The target is a GRAM domain-containing protein from Bacteroidota.

Target sequence: MMTVKLYENETVLKAANTSYYDSTAQVDGKLILTNQRIYFKTMTEEKKHIDFEILPNQIKEVMFFNTWKIIPNGLSVITKEGKELKFLVKNRDQWCLMINKMY

Starting nanobody (numbered sequentially, like the target): QVQLQESGGGLVQAGGSLRLSCAAAGRTGGIILQGWFRQAPGKEREFVGTMDGHINVLYYADSVKGRFIISRDNAKNTVYLQMNSLKPEDTAVYYCAAMAGERKRLTEPDYWGQGTQVTVSS

Here is the predicted structure of the unmutated complex.
């Protein structure tokens, strides 16, 4: 059920299941990194209005946070607008390295 | 809503082993983390270990790494804590804890079991 339409010359570099958090929502889905953008795709059709993309020029920084103050699975993408988009992921160091190369 | 029930606590000699179980019931499909904390008398509750059920990744506190093993039985919605090479300092009430995907906070577990006593004698 999860489909993402790719732009011309867009290739998927990394994708994984994730839990997404912001100040108003928590949603399960897939975090997808391509050569052109970061995309979050919700797991269910009824929540697809929450799907979003992050373009490289929107990224201010990438930071880590620890779930339960100890578990090293938190990745935060902070936008130039000041919005913090939080993701729980495996191998957050790898995500961080790959995202840092695109902006 | 999620209900967590621990079992398997008891008295054991130092150097021995014990296996704890945490059965989850209710809306278990939303559980992201299921794991263990413990609290010794007069001390704050501390993290022991957890499993991320979506990607099958394990995290352990340094004090138990190499001695405790977390595993899961998906058919029974149960997470286990195999405790080996037990020491008197492992004496505590052990709590199962879980984080559900629809919660807004990340700094503490959303659900707790009632706890099971583990006592390790010298």

Every structure and change in binding described here is computed, not measured.

## Step 1: L33I and Y59G

Evaluating L33I with Y59G suggests poorer binding than the starting design, our parent. The binder's L33, in CDR1, rests against target W68, while its Y59, in CDR2, covers target I71, P72 and N73. Isoleucine moves the branch closer to the backbone and glycine removes the ring altogether. The pair cannot be placed reliably, and either could be responsible.

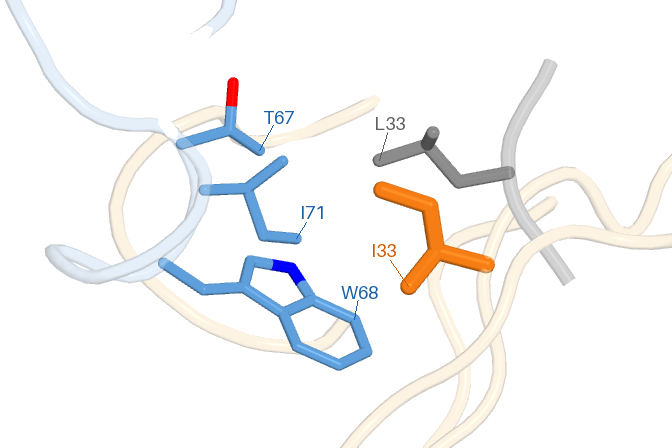
L33I near target T67, W68 and I71, with the old side chain gray, the new one orange and target residues blue. Only one of the repeated predictions is pictured each time, with dashes for its possible hydrogen bonds; the discussion ignores those that don't recur across predictions.

## Step 2: A97R and E102Q

A97R with E102Q is a probable impairment. Both lie in the binder's CDR3, where A97 grazes target W68 and E102 has no lasting contact. The new pose is uncertain. Arginine may be too much to accommodate beside the tryptophan, though its effect is not separated from that of E102Q.

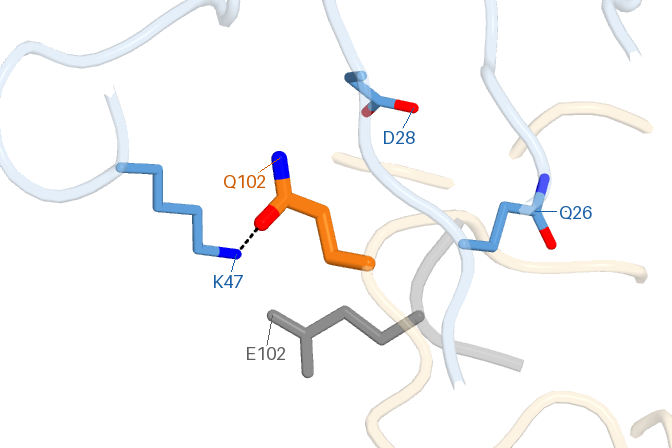
E102Q with target Q26, D28 and K47.

## Step 3: L33E and G101H

Placed in the parent, L33E and G101H shift predicted binding sharply for the worse. Glutamate puts a charge where leucine meets target W68, and histidine adds bulk to a CDR3 position that only brushes target Q26. No dependable pose emerges. Burying a carboxylate or losing glycine's flexibility could each be costly.

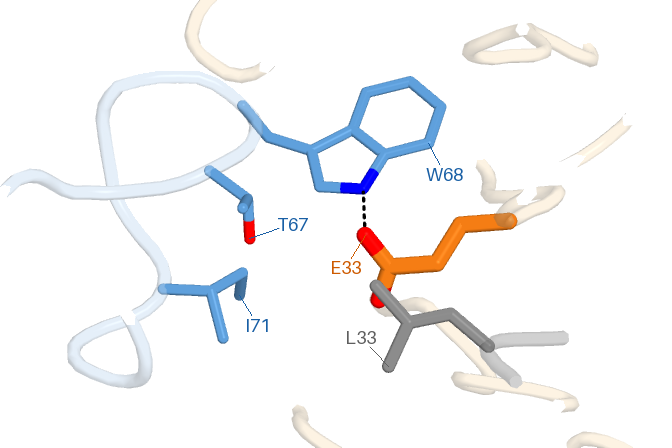
L33E with target T67, W68 and I71.

## Step 4: L106F and P109F

Relative to the parent, L106F with P109F makes a poorer predicted binder. In CDR3, L106 lies against target Y21 and F65 and hydrogen-bonds, backbone to backbone, with target W68. The binder's P109 sits against that same tryptophan. With two added rings the placement becomes doubtful, perhaps through crowding or the loss of proline's restraint on the loop.

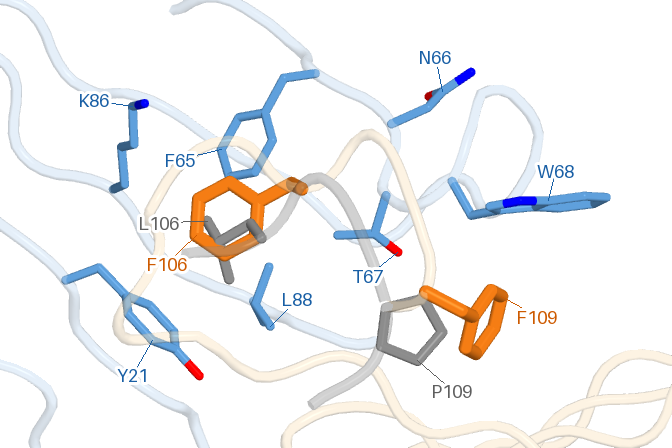
L106F and P109F among target Y21, F65, W68 and L88.

## Step 5: K104I and L106S

Modelling K104I with L106S suggests essentially unchanged binding, so the parent stays. Binder position 104, in CDR3, leaves target T24 and, as isoleucine, reaches Y21, F65 and K86. Serine at 106 gives up target Y21 and F65 but keeps the backbone hydrogen bond to W68. It looks as though one side chain takes over the aromatic patch the other vacates.

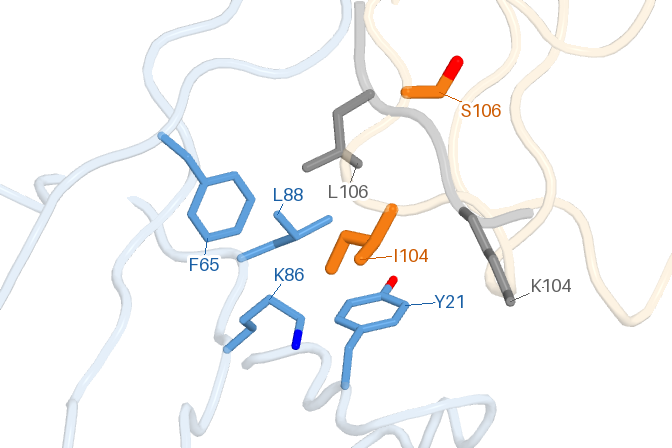
K104I and L106S near target Y21, F65 and K86, with the old binder laid onto the new pose.

## Step 6: L33Y

L33Y is a probable setback. Leucine's contact with target W68 gives way to a complex that cannot be modelled with confidence. Here the replacement stands alone, so we can infer that this position suits leucine better than a long aromatic ring with a polar tip.

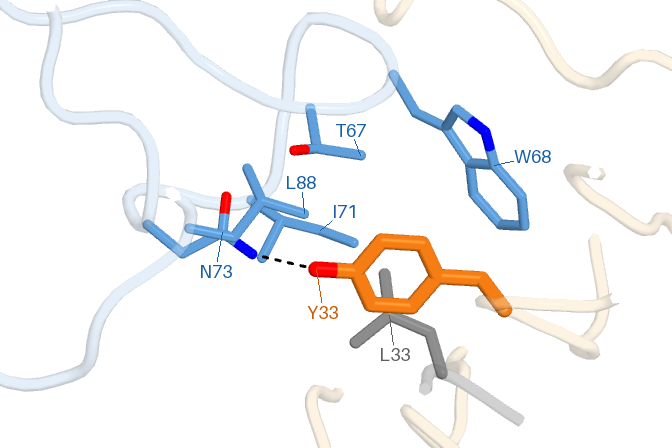
L33Y with target T67, W68, I71 and N73.

## Step 7: M99F

Introduced into the parent, M99F shifts computed binding unfavorably. The binder's M99, in CDR3, lies along target T67 and W68, and the phenylalanine variant has no reliable pose. Both residues are hydrophobic, so shape is the likelier problem: a rigid ring may not fit where a slender chain does.

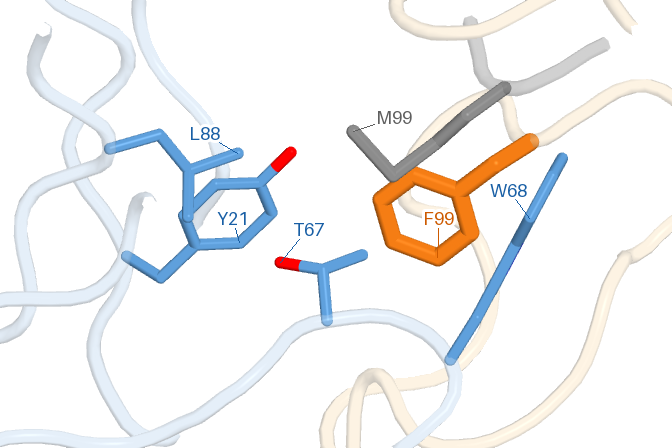
M99F with target Y21, T67, W68 and L88.

## Step 8: T107I

Compared with the parent, T107I gives an equivalent predicted binder and is not kept. This CDR3 position leans on target K69 both before and after. Trading the hydroxyl for more hydrocarbon apparently gains little against a flexible lysine.

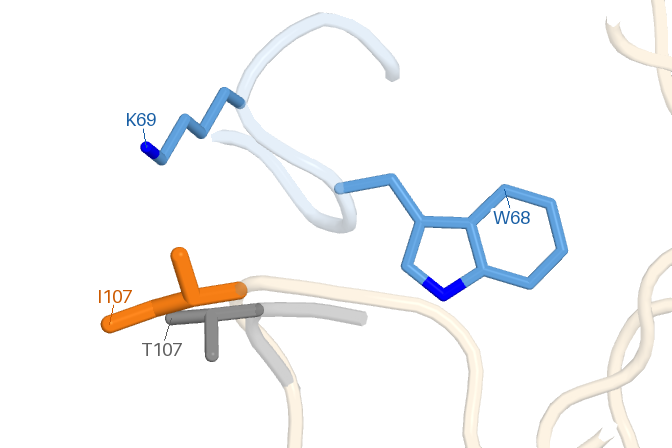
T107I beside target W68 and K69.

## Step 9: A97P and P109I

The calculation for A97P with P109I suggests much poorer binding. Both binder positions border target W68, the alanine only lightly, and the variant's pose is unresolved. Adding a proline at the base of CDR3 while removing one near its end could distort the loop, but the two effects cannot be untangled.

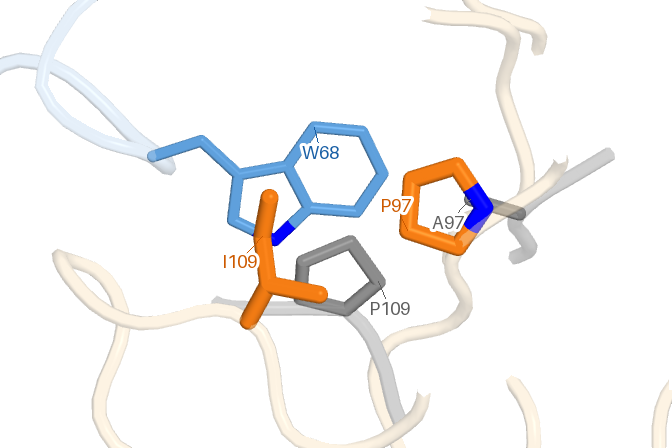
A97P and P109I around target W68.

## Step 10: L33Y and Y59R

For L33Y with Y59R, the forecast is a severe impairment, and again the placement is uncertain. L33Y alone already does poorly beside target W68. The larger loss here hints that arginine adds to the damage, being a poor substitute for a ring lying over target I71, P72 and N73.

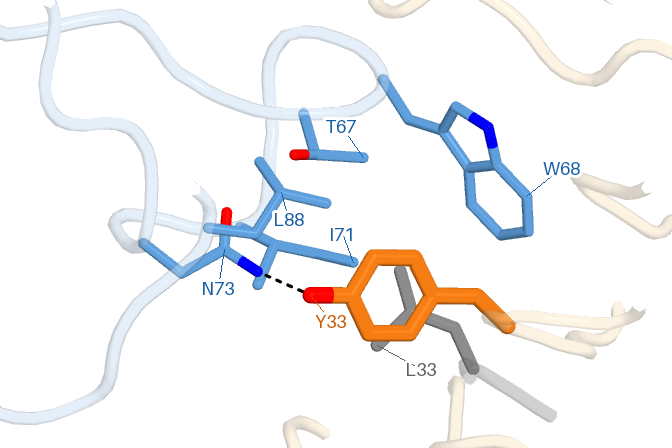
L33Y beside target T67, W68 and I71.

## Step 11: Y59W

Set into the parent, Y59W leaves predicted binding about where it was. Tryptophan covers the same target residues as tyrosine: I71, P72 and N73. A flat aromatic face seems sufficient here, with no evident need for the hydroxyl or reward for extra size. Tyrosine stays.

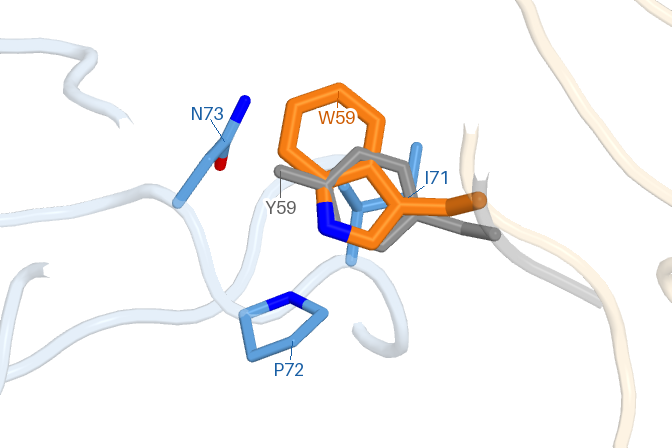
Y59W against target I71, P72 and N73.

## Step 12: H54K and M99V

Against the parent, H54K with M99V yields a poorer predicted binder. H54, in CDR2, just reaches target D28, while M99 contacts target T67 and W68. Lysine ought to complement the aspartate, but no trustworthy pose shows it doing so. The branched valine could be masking a benefit, though the pairing leaves that open.

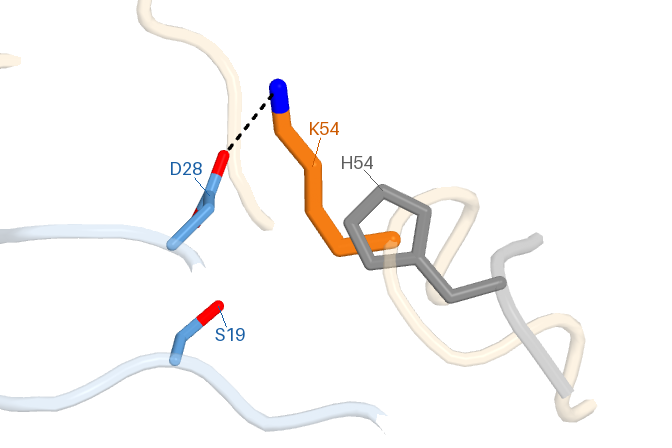
H54K near target S19 and D28.

## Step 13: H54R and K104I

Modelling H54R with K104I suggests better binding, and this design becomes the parent. Where histidine only skims target D28, arginine lies against it and forms a salt bridge, its guanidinium group well suited to a carboxylate. Binder position 104 moves from target T24 to Y21, A25 and Q26, bringing a hydrophobic side chain to the tyrosine. Both plausibly contribute, and neither is tested alone.

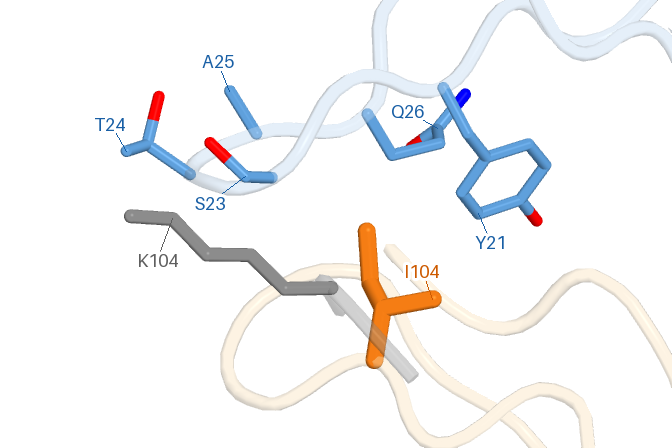
K104I with target Y21, T24, A25 and Q26.

## Step 14: I32V and R54E

I32V with R54E is a probable impairment. In CDR1, I32 presses on target Q26, whereas the shorter valine only grazes S19, Y21 and Q26. Glutamate at binder position 54 loses the salt bridge to target D28 and finds no stable partner, as expected of like charges. The binder's framework residue F47 also slips off target W68. Charge reversal is a tempting explanation, but the looser packing may matter too.

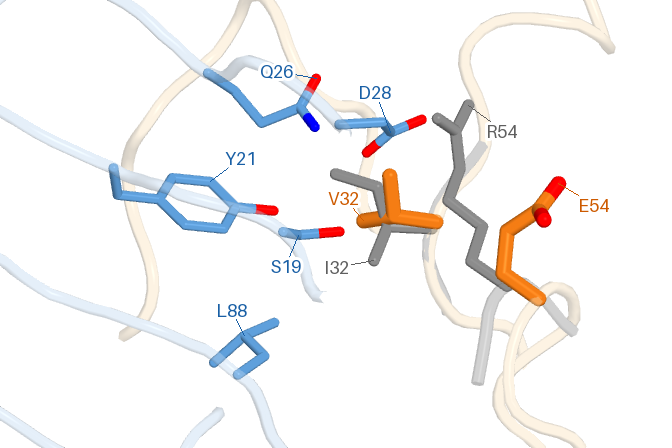
I32V and R54E with target S19, Y21, Q26 and D28.

## Step 15: L33H and M99F

Placed in the parent, L33H and M99F shift computed binding strongly for the worse. Binder L33 and M99 both contact target T67 and W68, and with rings at both positions no convincing pose remains. M99F is unfavorable by itself in step 7, and polar histidine may compound the problem.

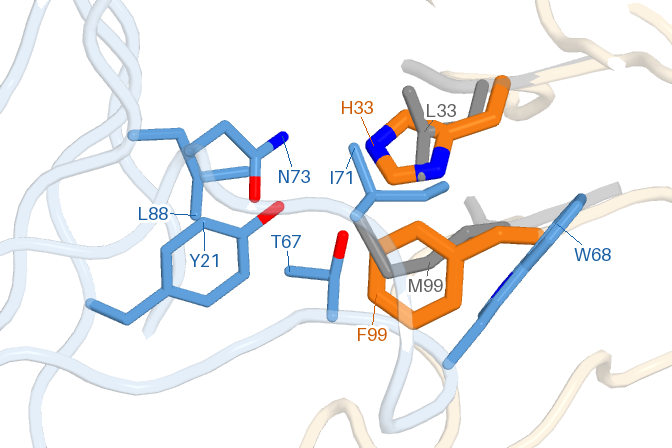
L33H and M99F around target T67, W68 and I71.

## Step 16: Y59I

Relative to the parent, Y59I makes a weaker predicted binder. Isoleucine still contacts target I71 and P72, as tyrosine does in this parent. Elsewhere, however, binder F47 loses target W68, and binder R54 no longer nestles against target D28. Since tryptophan is tolerated at 59, I infer that a broad ring helps seat the binder in a way a branched chain cannot.

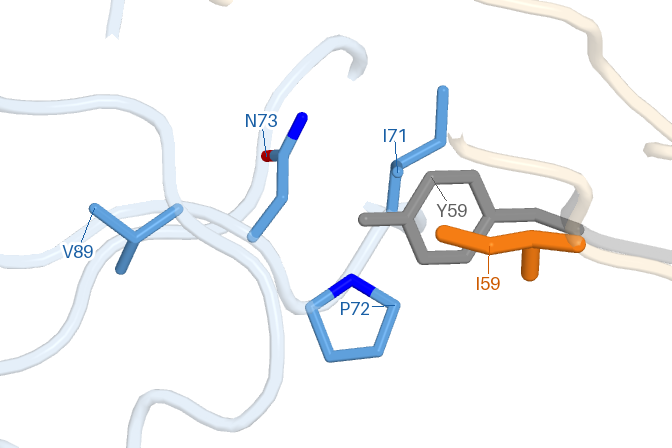
Y59I with target I71, P72, N73 and V89.

## Step 17: V57D and M99D

The calculation for V57D with M99D suggests better binding, and both pass into the parent. In CDR2, aspartate keeps valine's contact with target K90; the charges are complementary, although no salt bridge appears. D99 gives up methionine's contact with target T67 but stays against W68 and now hydrogen-bonds to it.

CDR3 also settles differently. Binder I104 gains target F65 and K86, and binder R105 gains a backbone hydrogen bond with W68. Meanwhile binder F47 loses target W68, and binder L106 loses Y21. A small hydrogen-bond acceptor at 99 may suit the tryptophan better than the hydrophobic residues tried, but the gain belongs to the pair.

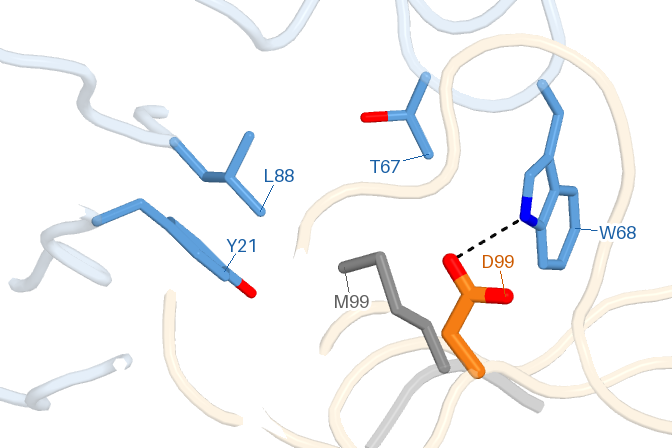
M99D with target Y21, T67, W68 and L88.

## Step 18: D52N

D52N is a probable improvement and is carried forward. The aspartate, in CDR2, only skims target L88, and asparagine lightly touches both N73 and L88. Such faint contacts do not really explain the gain. A neutral amide may simply be easier to shelter beside a leucine than a carboxylate is.

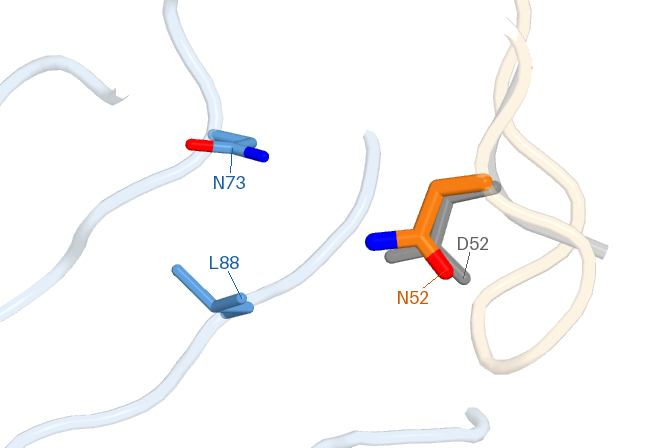
D52N near target N73 and L88.

## What the target wants

The best design combines D52N, H54R, V57D, M99D and K104I. It is predicted to bind far better than the start, with moderate confidence in the modelled interface.

Final sequence: QVQLQESGGGLVQAGGSLRLSCAAAGRTGGIILQGWFRQAPGKEREFVGTMNGRINDLYYADSVKGRFIISRDNAKNTVYLQMNSLKPEDTAVYYCAADAGERIRLTEPDYWGQGTQVTVSS

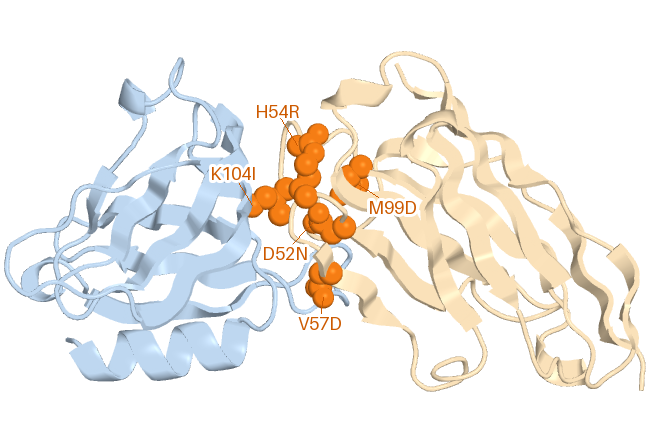
The final complex, target pale blue and binder pale orange, with side chains that differ from the start as orange spheres.

The predictions favor a binder built around target W68. Binder L33, F37, T50, A97 and P109 pack around it, D99 hydrogen-bonds to it, and the backbone of R105 and L106 pairs with the target's at W68, with L106 also bonding to K69. Leucine at 33, alanine at 97 and proline at 109 look worth keeping, although the last two are only ever changed alongside other replacements.

Next door, target I70, I71 and P72 are covered by binder F47 and Y59, and position 59 appears to need an aromatic ring, either tyrosine or tryptophan. The target's Y21 and F65 seem to want an aliphatic side chain from CDR3, supplied by I104 with help from L106. Binder position 107 accepts threonine or isoleucine.

In CDR2, the favored design offers arginine at 54 to target D28, aspartate at 57 to target K90, and neutral asparagine at 52 near target L88. Binder I55 rests on target T18, L88 and V89, and N56 makes a backbone hydrogen bond with K90.

The predictions argue against bulky rings at binder positions 33 and 99 and against losing the ring at 59. More tentatively, they discourage an acid facing target D28 and adding or removing prolines at the ends of CDR3.